# A nanobody interface on the putative oxidoreductase YhhX

A lysine on a helix stands out at this site on YhhX, a bacterial putative oxidoreductase. In the starting complex, it lies against aromatic rings of the nanobody binder and pairs its charge with an aspartate. All structures and outcomes here are computed rather than measured, with each mutation's effect inferred from a prediction of the interface.

Target sequence: MLTIAYIGNGKSANRYHLPFSLKLKDKIKVKTIYSRTKTTAWKRIEGVHYTTDINDIYNDPEIQLVVVSTPSSLHFQIGKAVLEHGKNALIEKPFTETYQEAKELFDLAKSKGLLVQCYQNRRYNSDF

Starting nanobody: QVQLQESGGGLVQAGGSLRLSCTASGRTFMILYMGWFRQAPGKDREFVAAINVISGSTDNAGSVKGRFTISRDNAKNTVYLQMNSLKPEDTAVYYCAAVSFGEDNPGEPEEYWGQGTQVTVSS

The two are predicted to dock like this:
Amino acid sequence: MLTIAYIGNGKSANRYHLPFSLKLKDKIKVKTIYSRTKTTAWKRIEGVHYTTDINDIYNDPEIQLVVVSTPSSLHFQIGKAVLEHGKNALIEKPFTETYQEAKELFDLAKSKGLLVQCYQNRRYNSDF
Amino acid sequence: QVQLQESGGGLVQAGGSLRLSCTASGRTFMILYMGWFRQAPGKDREFVAAINVISGSTDNAGSVKGRFTISRDNAKNTVYLQMNSLKPEDTAVYYCAAVSFGEDNPGEPEEYWGQGTQVTVSS
Repeated sequence: MLTIAYIGNGKSANRYHLPFSLKLKDKIKVKTIYSRTKTTAWKRIEGVHYTTDINDIYNDPEIQLVVVSTPSSLHFQIGKAVLEHGKNALIEKPFTETYQEAKELFDLAKSKGLLVQCYQNRRYNSDF
Repeated sequence: QVQLQESGGGLVQAGGSLRLSCTASGRTFMILYMGWFRQAPGKDREFVAAINVISGSTDNAGSVKGRFTISRDNAKNTVYLQMNSLKPEDTAVYYCAAVSFGEDNPGEPEEYWGQGTQVTVSS
């Protein structure tokens, strides 16, 4: 079982609708979605815990991977906290504001045996 | 966007061993699971083994437990299926599968499948 949580803009989380094959469907779970303020504008996913308390993610030992889609000024701070709580991170572009911040996150992930990776949200950028 | 290429299939005597490889290529942003399925002639495709790429934990079908081992080389984006103590019943086309976030849609995991590799176990 891979248990995932989302921190930040609920748009990415609310797109979680695609069916997997029956044989892999039960191996991936979205457990918790955090946003700073309550949001009811998005389609809610059945069985997902929506919270305004980020510690519902940090302190949940079942959560293995956190998708970070906050404003970019918060990527380093939140990415660091995710890794410090022993969780892998997938962070929306831009990854961090500085090279030094990025190096610190990769070094921290390596030291803890965790993964950190960047992704791009194409709805806001044309790519190619 | 993710392409999966299997290799390592072939003909082997019962009791023998084979190692299958599956390499993911293309633009991959985060592969979540990789695994193997198989389909014997006239039968439905069935689960063989999978690895949680994030945690490294594995899951095997009961029929292959203790005989097959799935593993991953993260640096190469490759998974292996070590198949030992092969039986004629293991004869099938073996398919690699992956679940990955797409480049643009981290909330929408997508499935990817290889072309398959034939494994034939003679008695």

Numbering is sequential along each chain and follows no antibody scheme. Each trial mutates the incumbent, the best binder so far, and is compared with it.

## CDR1 and the target's strands

Trial 1, F29G/G107L, lowers predicted affinity. In the incumbent, binder Phe29 rests on target Tyr119, and Gly107 of CDR3 shares a backbone hydrogen bond with target Tyr16. Removing the ring or adding bulk at the glycine could be responsible, but the variant has no reliable pose to inspect.

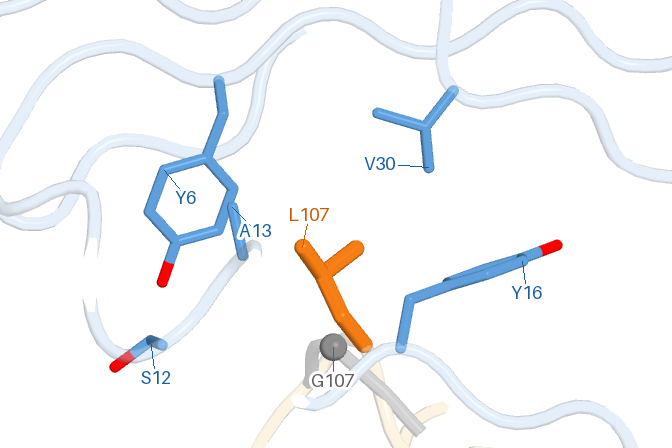
G107L is shown with target Tyr6, Ser12 and Tyr16, with the old side chain gray, the new one orange and target residues blue. Here and below, any dashes link polar atoms that lie close in one sampled model; the description keeps to bonds found in a majority of the models.

With L32P in trial 2, predicted affinity is lower. Binder Leu32 sits against target Leu2 and Ile28, both nonpolar strand residues. The variant's placement is uncertain, but proline probably covers less of this surface while constraining the CDR1 backbone.

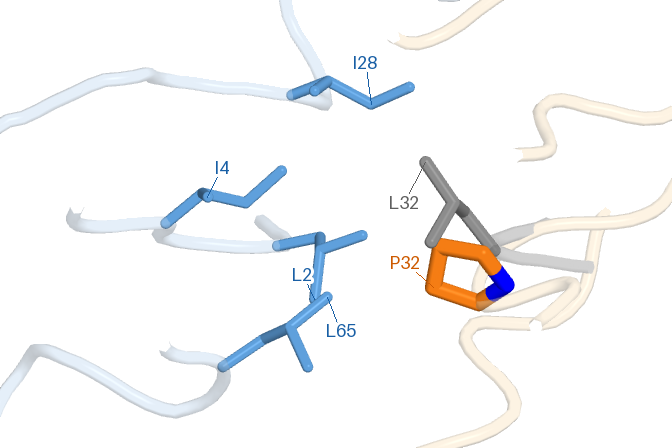
L32P is shown with target Leu2, Ile4, Ile28 and Leu65.

Trial 3 introduces M30G/E111D, and predicted affinity falls. Binder Met30 lies across target Leu65, Leu90 and Gln117, while binder Glu111 hydrogen-bonds to target Ser21. Glycine removes a packing side chain and aspartate shortens the acid's reach. Either could matter, and the new contacts are unresolved.

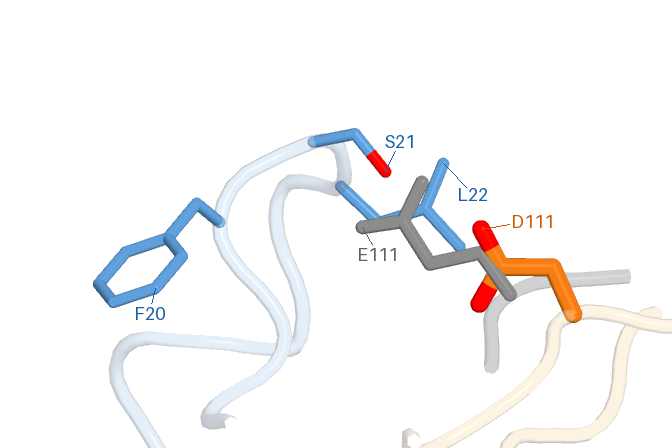
E111D is shown with target Phe20, Ser21 and Leu22.

## The CDR loops across the site

In trial 4, Y33E/I54Y/P106F/E111Q gives lower predicted affinity. Binder Tyr33 hydrogen-bonds to the backbone of target Met1 and covers Leu2, Lys27 and Ile28, a largely nonpolar setting that may suit glutamate poorly. Binder Ile54 meets target Leu2 and Asn88, and binder Pro106 meets target Val67 and Tyr119. Both gain bulky rings while binder Glu111 loses its charge. No dependable pose emerges, and the effects cannot be separated.

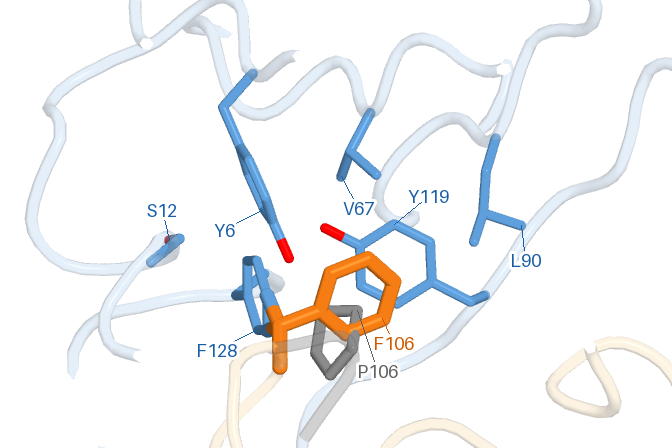
P106F is shown with target Tyr6, Val67, Leu90 and Tyr119.

Y33H/F101V/D104Y/P106S, in trial 5, also lowers predicted affinity. Binder Phe101 nestles against target Ile4, Val67 and Leu90, and binder Asp104 forms a salt bridge with target Arg122. The mutations remove that ring and that charge, and put more polar residues at binder positions 33 and 106. Lost packing is a plausible cause, though the variant cannot be placed with confidence.

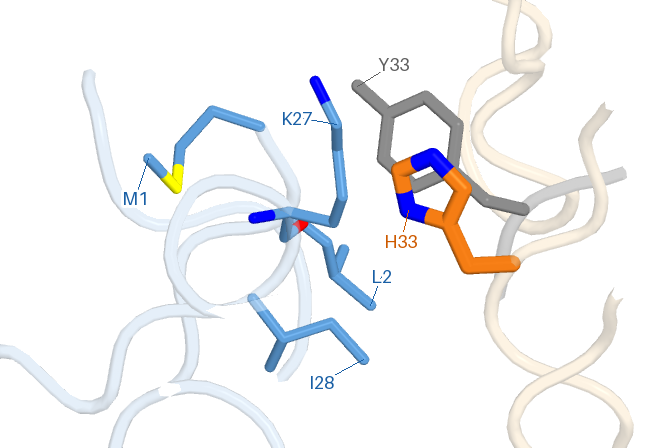
Y33H is shown with target Met1, Leu2, Lys27 and Ile28.

Trial 6, P106L/E110D, leaves predicted affinity about the same, and the incumbent stays. Binder Glu110 has no steady partner, and leucine preserves the nonpolar character that binder Pro106 presents to target Val67 and Tyr119. This may explain the tolerance, although the variant's geometry is uncertain.

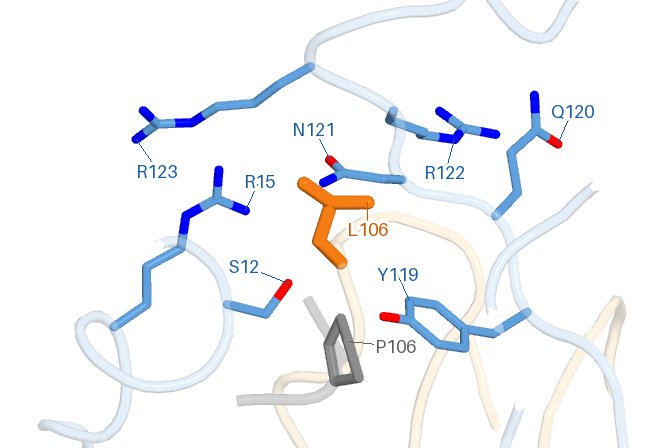
P106L, laid onto the earlier design's pose, is shown with target Arg15, Tyr119 and Arg122.

## The flanks of CDR3

Trial 7 tests V99A, which lowers predicted affinity. Binder Val99 contacts target Leu24 and Ile28. The model does not settle on a new pose, but alanine is probably too short to fill the space against these hydrophobic side chains.

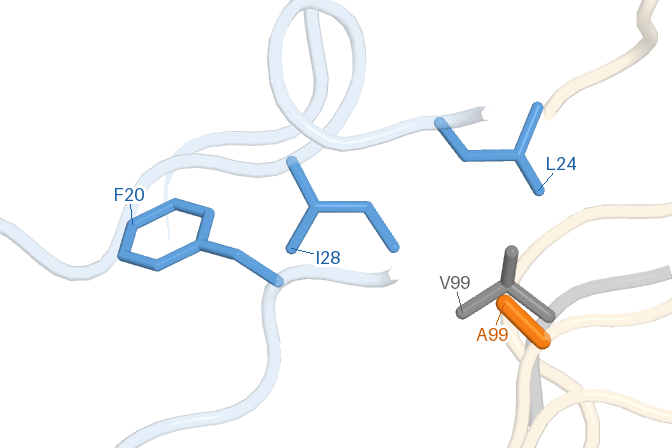
V99A is shown with target Phe20, Leu24 and Ile28.

After P109N/E111Q in trial 8, predicted affinity is lower. Binder Pro109 leans on target Tyr16, and asparagine replaces its rigid, nonpolar ring with a flexible, polar group. Glutamine could in principle keep the bond from binder position 111 to target Ser21, but there is no trustworthy structure in which to check.

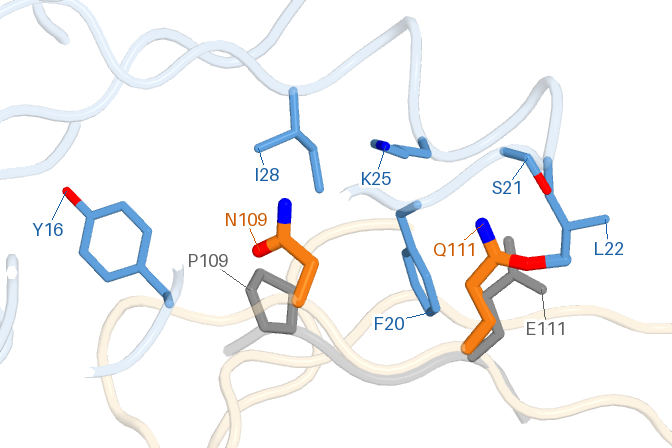
P109N and E111Q are shown with target Tyr16, Ser21 and Leu22.

Trial 9 makes N52H/E111I, and predicted affinity drops. Asn52 of CDR2 only grazes target Met1, Leu2 and Gln64. Isoleucine cannot reproduce the side-chain hydrogen bond between binder Glu111 and target Ser21, but with paired mutations and an unresolved pose, the cause remains open. The starting design is still the incumbent.

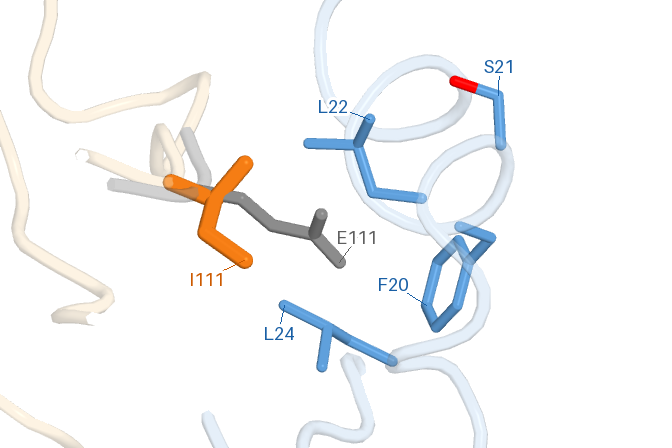
E111I is shown with target Ser21, Leu22 and Leu24.

## The middle of CDR3 and neighboring CDR1

Trial 10 tests G107Y, which raises predicted affinity and is carried forward. Where glycine offers a backbone bond to target Tyr16, binder Tyr107 packs against target Tyr6, Ser12 and Tyr16. It also hydrogen-bonds to target Tyr119 and makes a backbone bond with target His17. Elsewhere, binder Phe29 gains contact with target Leu90, and binder Glu111 loses its bond to target Ser21. A flat ring with a polar tip appears to suit this mixed aromatic and polar surface.

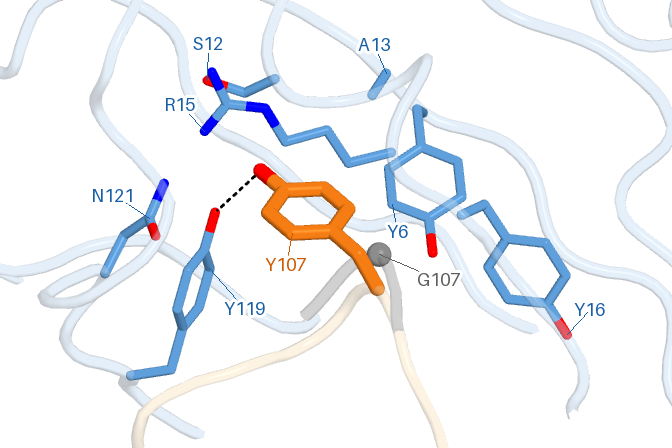
G107Y is shown with target Tyr6, Ser12, Tyr16 and Tyr119.

In trial 11, F29W/M30W/S55V/Y107T lowers predicted affinity. The pose shifts, and binder Thr107 keeps only target Tyr6 among the tyrosine's partners. Binder Trp29 merely brushes target Gln117, whereas phenylalanine covers Leu90 and Gln117 through Tyr119. Binder Trp30 meets target Leu90, Tyr119 and Gln120, and binder Val55 settles against target Gln64. These contacts apparently fail to offset the losses, though no mutation is isolated.

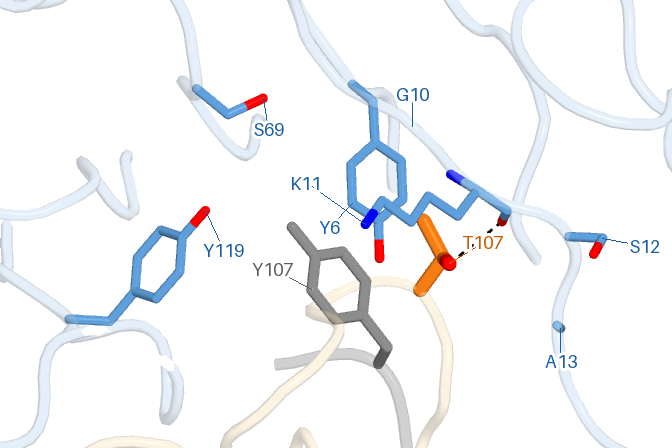
Y107T is shown with target Tyr6, Ser12, Ser69 and Tyr119.

With P106A in trial 12, predicted affinity is essentially unchanged, and the mutation is not kept. Binder Ala106 no longer reaches target Val67, but retains the backbone hydrogen bond to target Tyr6 and the packing against Tyr119. The proline ring therefore seems dispensable, even though binder Phe29 also loses some packing.

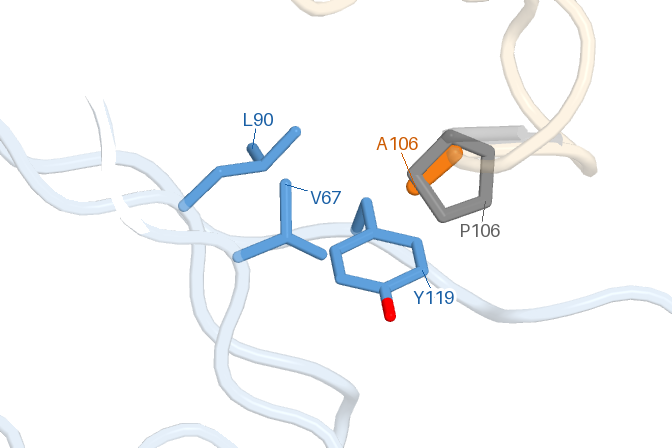
P106A is shown with target Val67, Leu90 and Tyr119.

Trial 13, L32F, makes predicted affinity far lower. Binder Leu32 fits against target Leu2 and Ile28, and the phenylalanine variant has no credible placement. Together with the proline result, this suggests that the spot needs leucine's size and shape as well as its hydrophobicity.

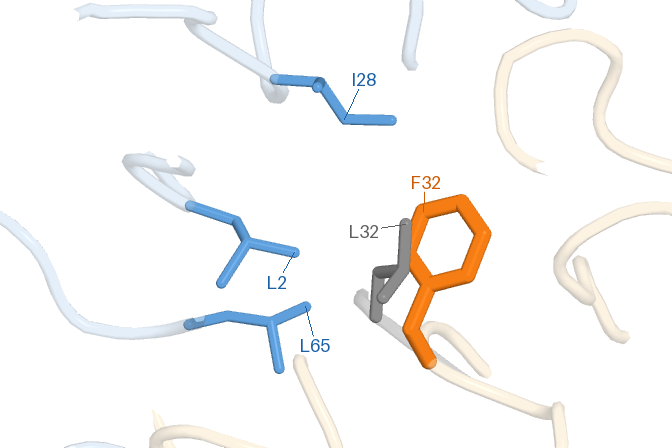
L32F is shown with target Leu2, Ile28 and Leu65.

## CDR1 and CDR3 along the target's loops and strands

Trial 14 combines M30L/A97Y/D104N/P106A, and predicted affinity is higher, so this variant becomes the incumbent. Binder Ala97 has no steady contact, whereas Tyr97 lies against target Lys23 and Leu24 and hydrogen-bonds to their backbone. Binder Asn104 trades the salt bridge with target Arg122 for a backbone bond, and binder Leu30 keeps only target Leu90 among methionine's partners. Binder Ala106 behaves as in trial 12, where it is neutral alone. The new tyrosine is a plausible contributor, but the gain belongs to the whole set.

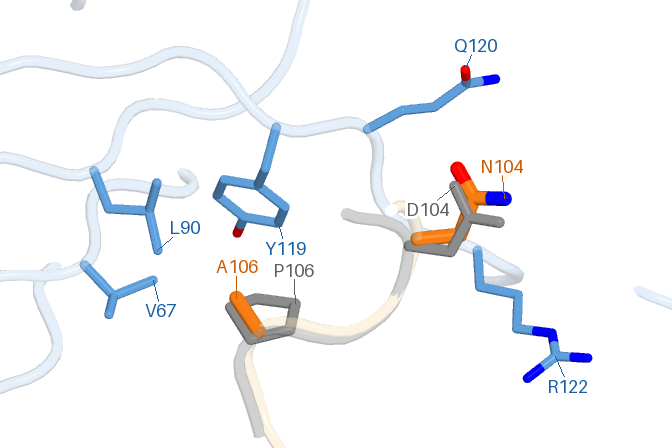
D104N and P106A are shown with target Val67, Tyr119 and Arg122.

F29Q/L30I, in trial 15, leaves predicted affinity about level, and the incumbent stays. Binder Gln29 keeps the backbone bond to target Gln117 and contact with Tyr119, but gives up the ring's other packing. Binder Ile30 touches target Gln117 as well as Leu90. Gains and losses may balance, and an aromatic ring at binder position 29 seems unnecessary in this pairing.

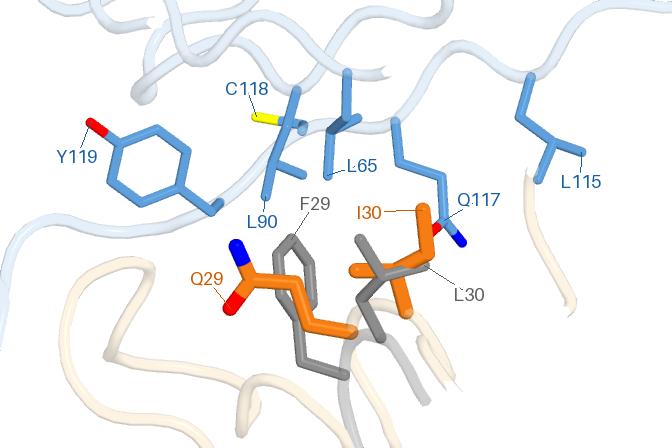
F29Q and L30I are shown with target Leu90, Gln117 and Tyr119.

Trial 16 introduces L32V/I54V/F101L/Y107H, and predicted affinity is far lower. In the incumbent, binder Leu32 and Ile54 both contact target Leu2, and binder Phe101 contacts target Leu90. Binder Tyr107 spans target Tyr6, Ser12, Arg15 and Tyr16 and hydrogen-bonds to Ser69. Every replacement is smaller, so packing may be lost in several places at once, although no reliable pose confirms this.

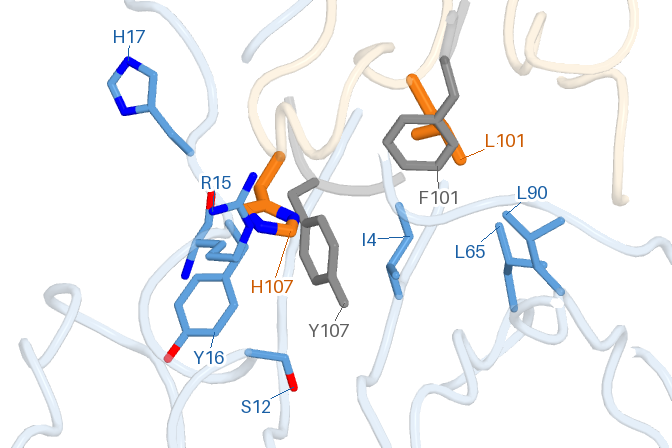
F101L and Y107H, laid onto the earlier design's pose, are shown with target Ser12, Arg15, Tyr16 and Leu90.

With N105D/P109F in trial 17, predicted affinity is higher, and both mutations are kept. Binder Asn105 only skims target Gln120, whereas Asp105 forms a salt bridge with target Arg15 and a backbone hydrogen bond to Tyr119, despite lying near the like-charged target Glu92. Binder Pro109 touches target Leu18, whereas Phe109 reaches a hydrophobic cluster of target Ile4, Pro19, Leu22, Ile28 and Val30. Charge pairing and burial of the ring may both help. CDR1 also adjusts, with binder Arg27 gaining a bond to the backbone of target Gln120 and binder Leu30 exchanging target Leu90 for Tyr119.

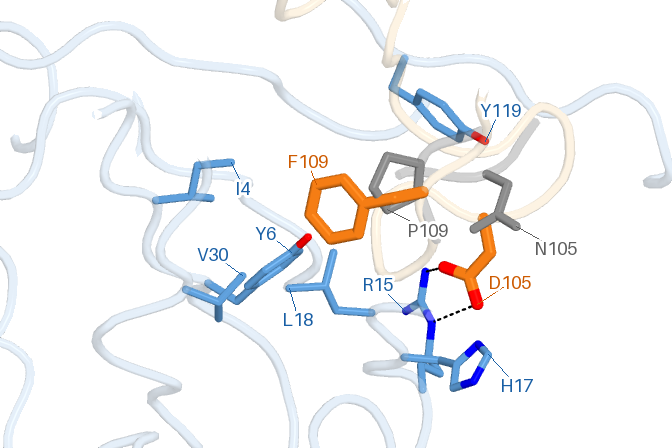
N105D and P109F are shown with target Ile4, Arg15, Val30 and Tyr119.

## The whole interface

The best design is that of trial 17. It carries M30L/A97Y/D104N/N105D/P106A/G107Y/P109F, with a confidently modelled interface and far higher predicted affinity than the start.

Final nanobody: QVQLQESGGGLVQAGGSLRLSCTASGRTFLILYMGWFRQAPGKDREFVAAINVISGSTDNAGSVKGRFTISRDNAKNTVYLQMNSLKPEDTAVYYCYAVSFGENDAYEFEEYWGQGTQVTVSS

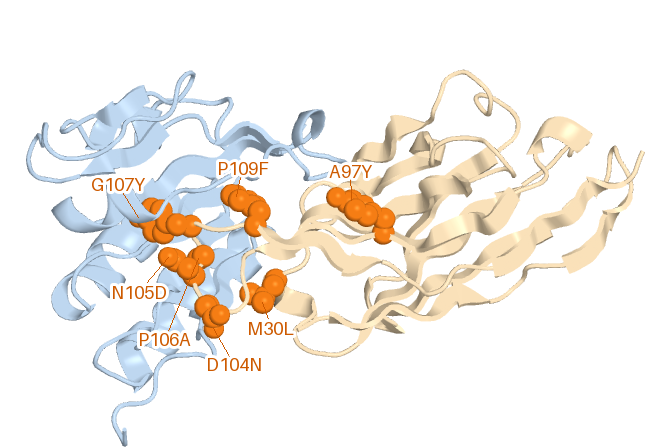
The final complex is shown with the target pale blue, the binder pale orange and side chains that differ from the start as orange spheres.

The predictions favor a binder that covers the target's nonpolar strands and adjoining loops with well-fitted hydrophobic side chains. Single mutations give the clearest support to binder Tyr107 against target Tyr6, Ser12 and Tyr16, binder Leu32 against target Leu2, and binder Val99 against target Leu24 and Ile28. Combined mutations suggest a tyrosine at binder position 97 for the target's Lys23 loop, a phenylalanine at 109 for the hydrophobic cluster, and an acid at 105 facing target Arg15. Binder Tyr33, Ile54 and Phe101 supply further packing, and binder Asp59 pairs with target Lys27, though none is tested alone.

Binder positions 29, 30 and 106 tolerate some change. The predictions disfavor proline or phenylalanine at binder position 32, trimming position 99 to alanine, and combinations that shrink several packing side chains or make them polar.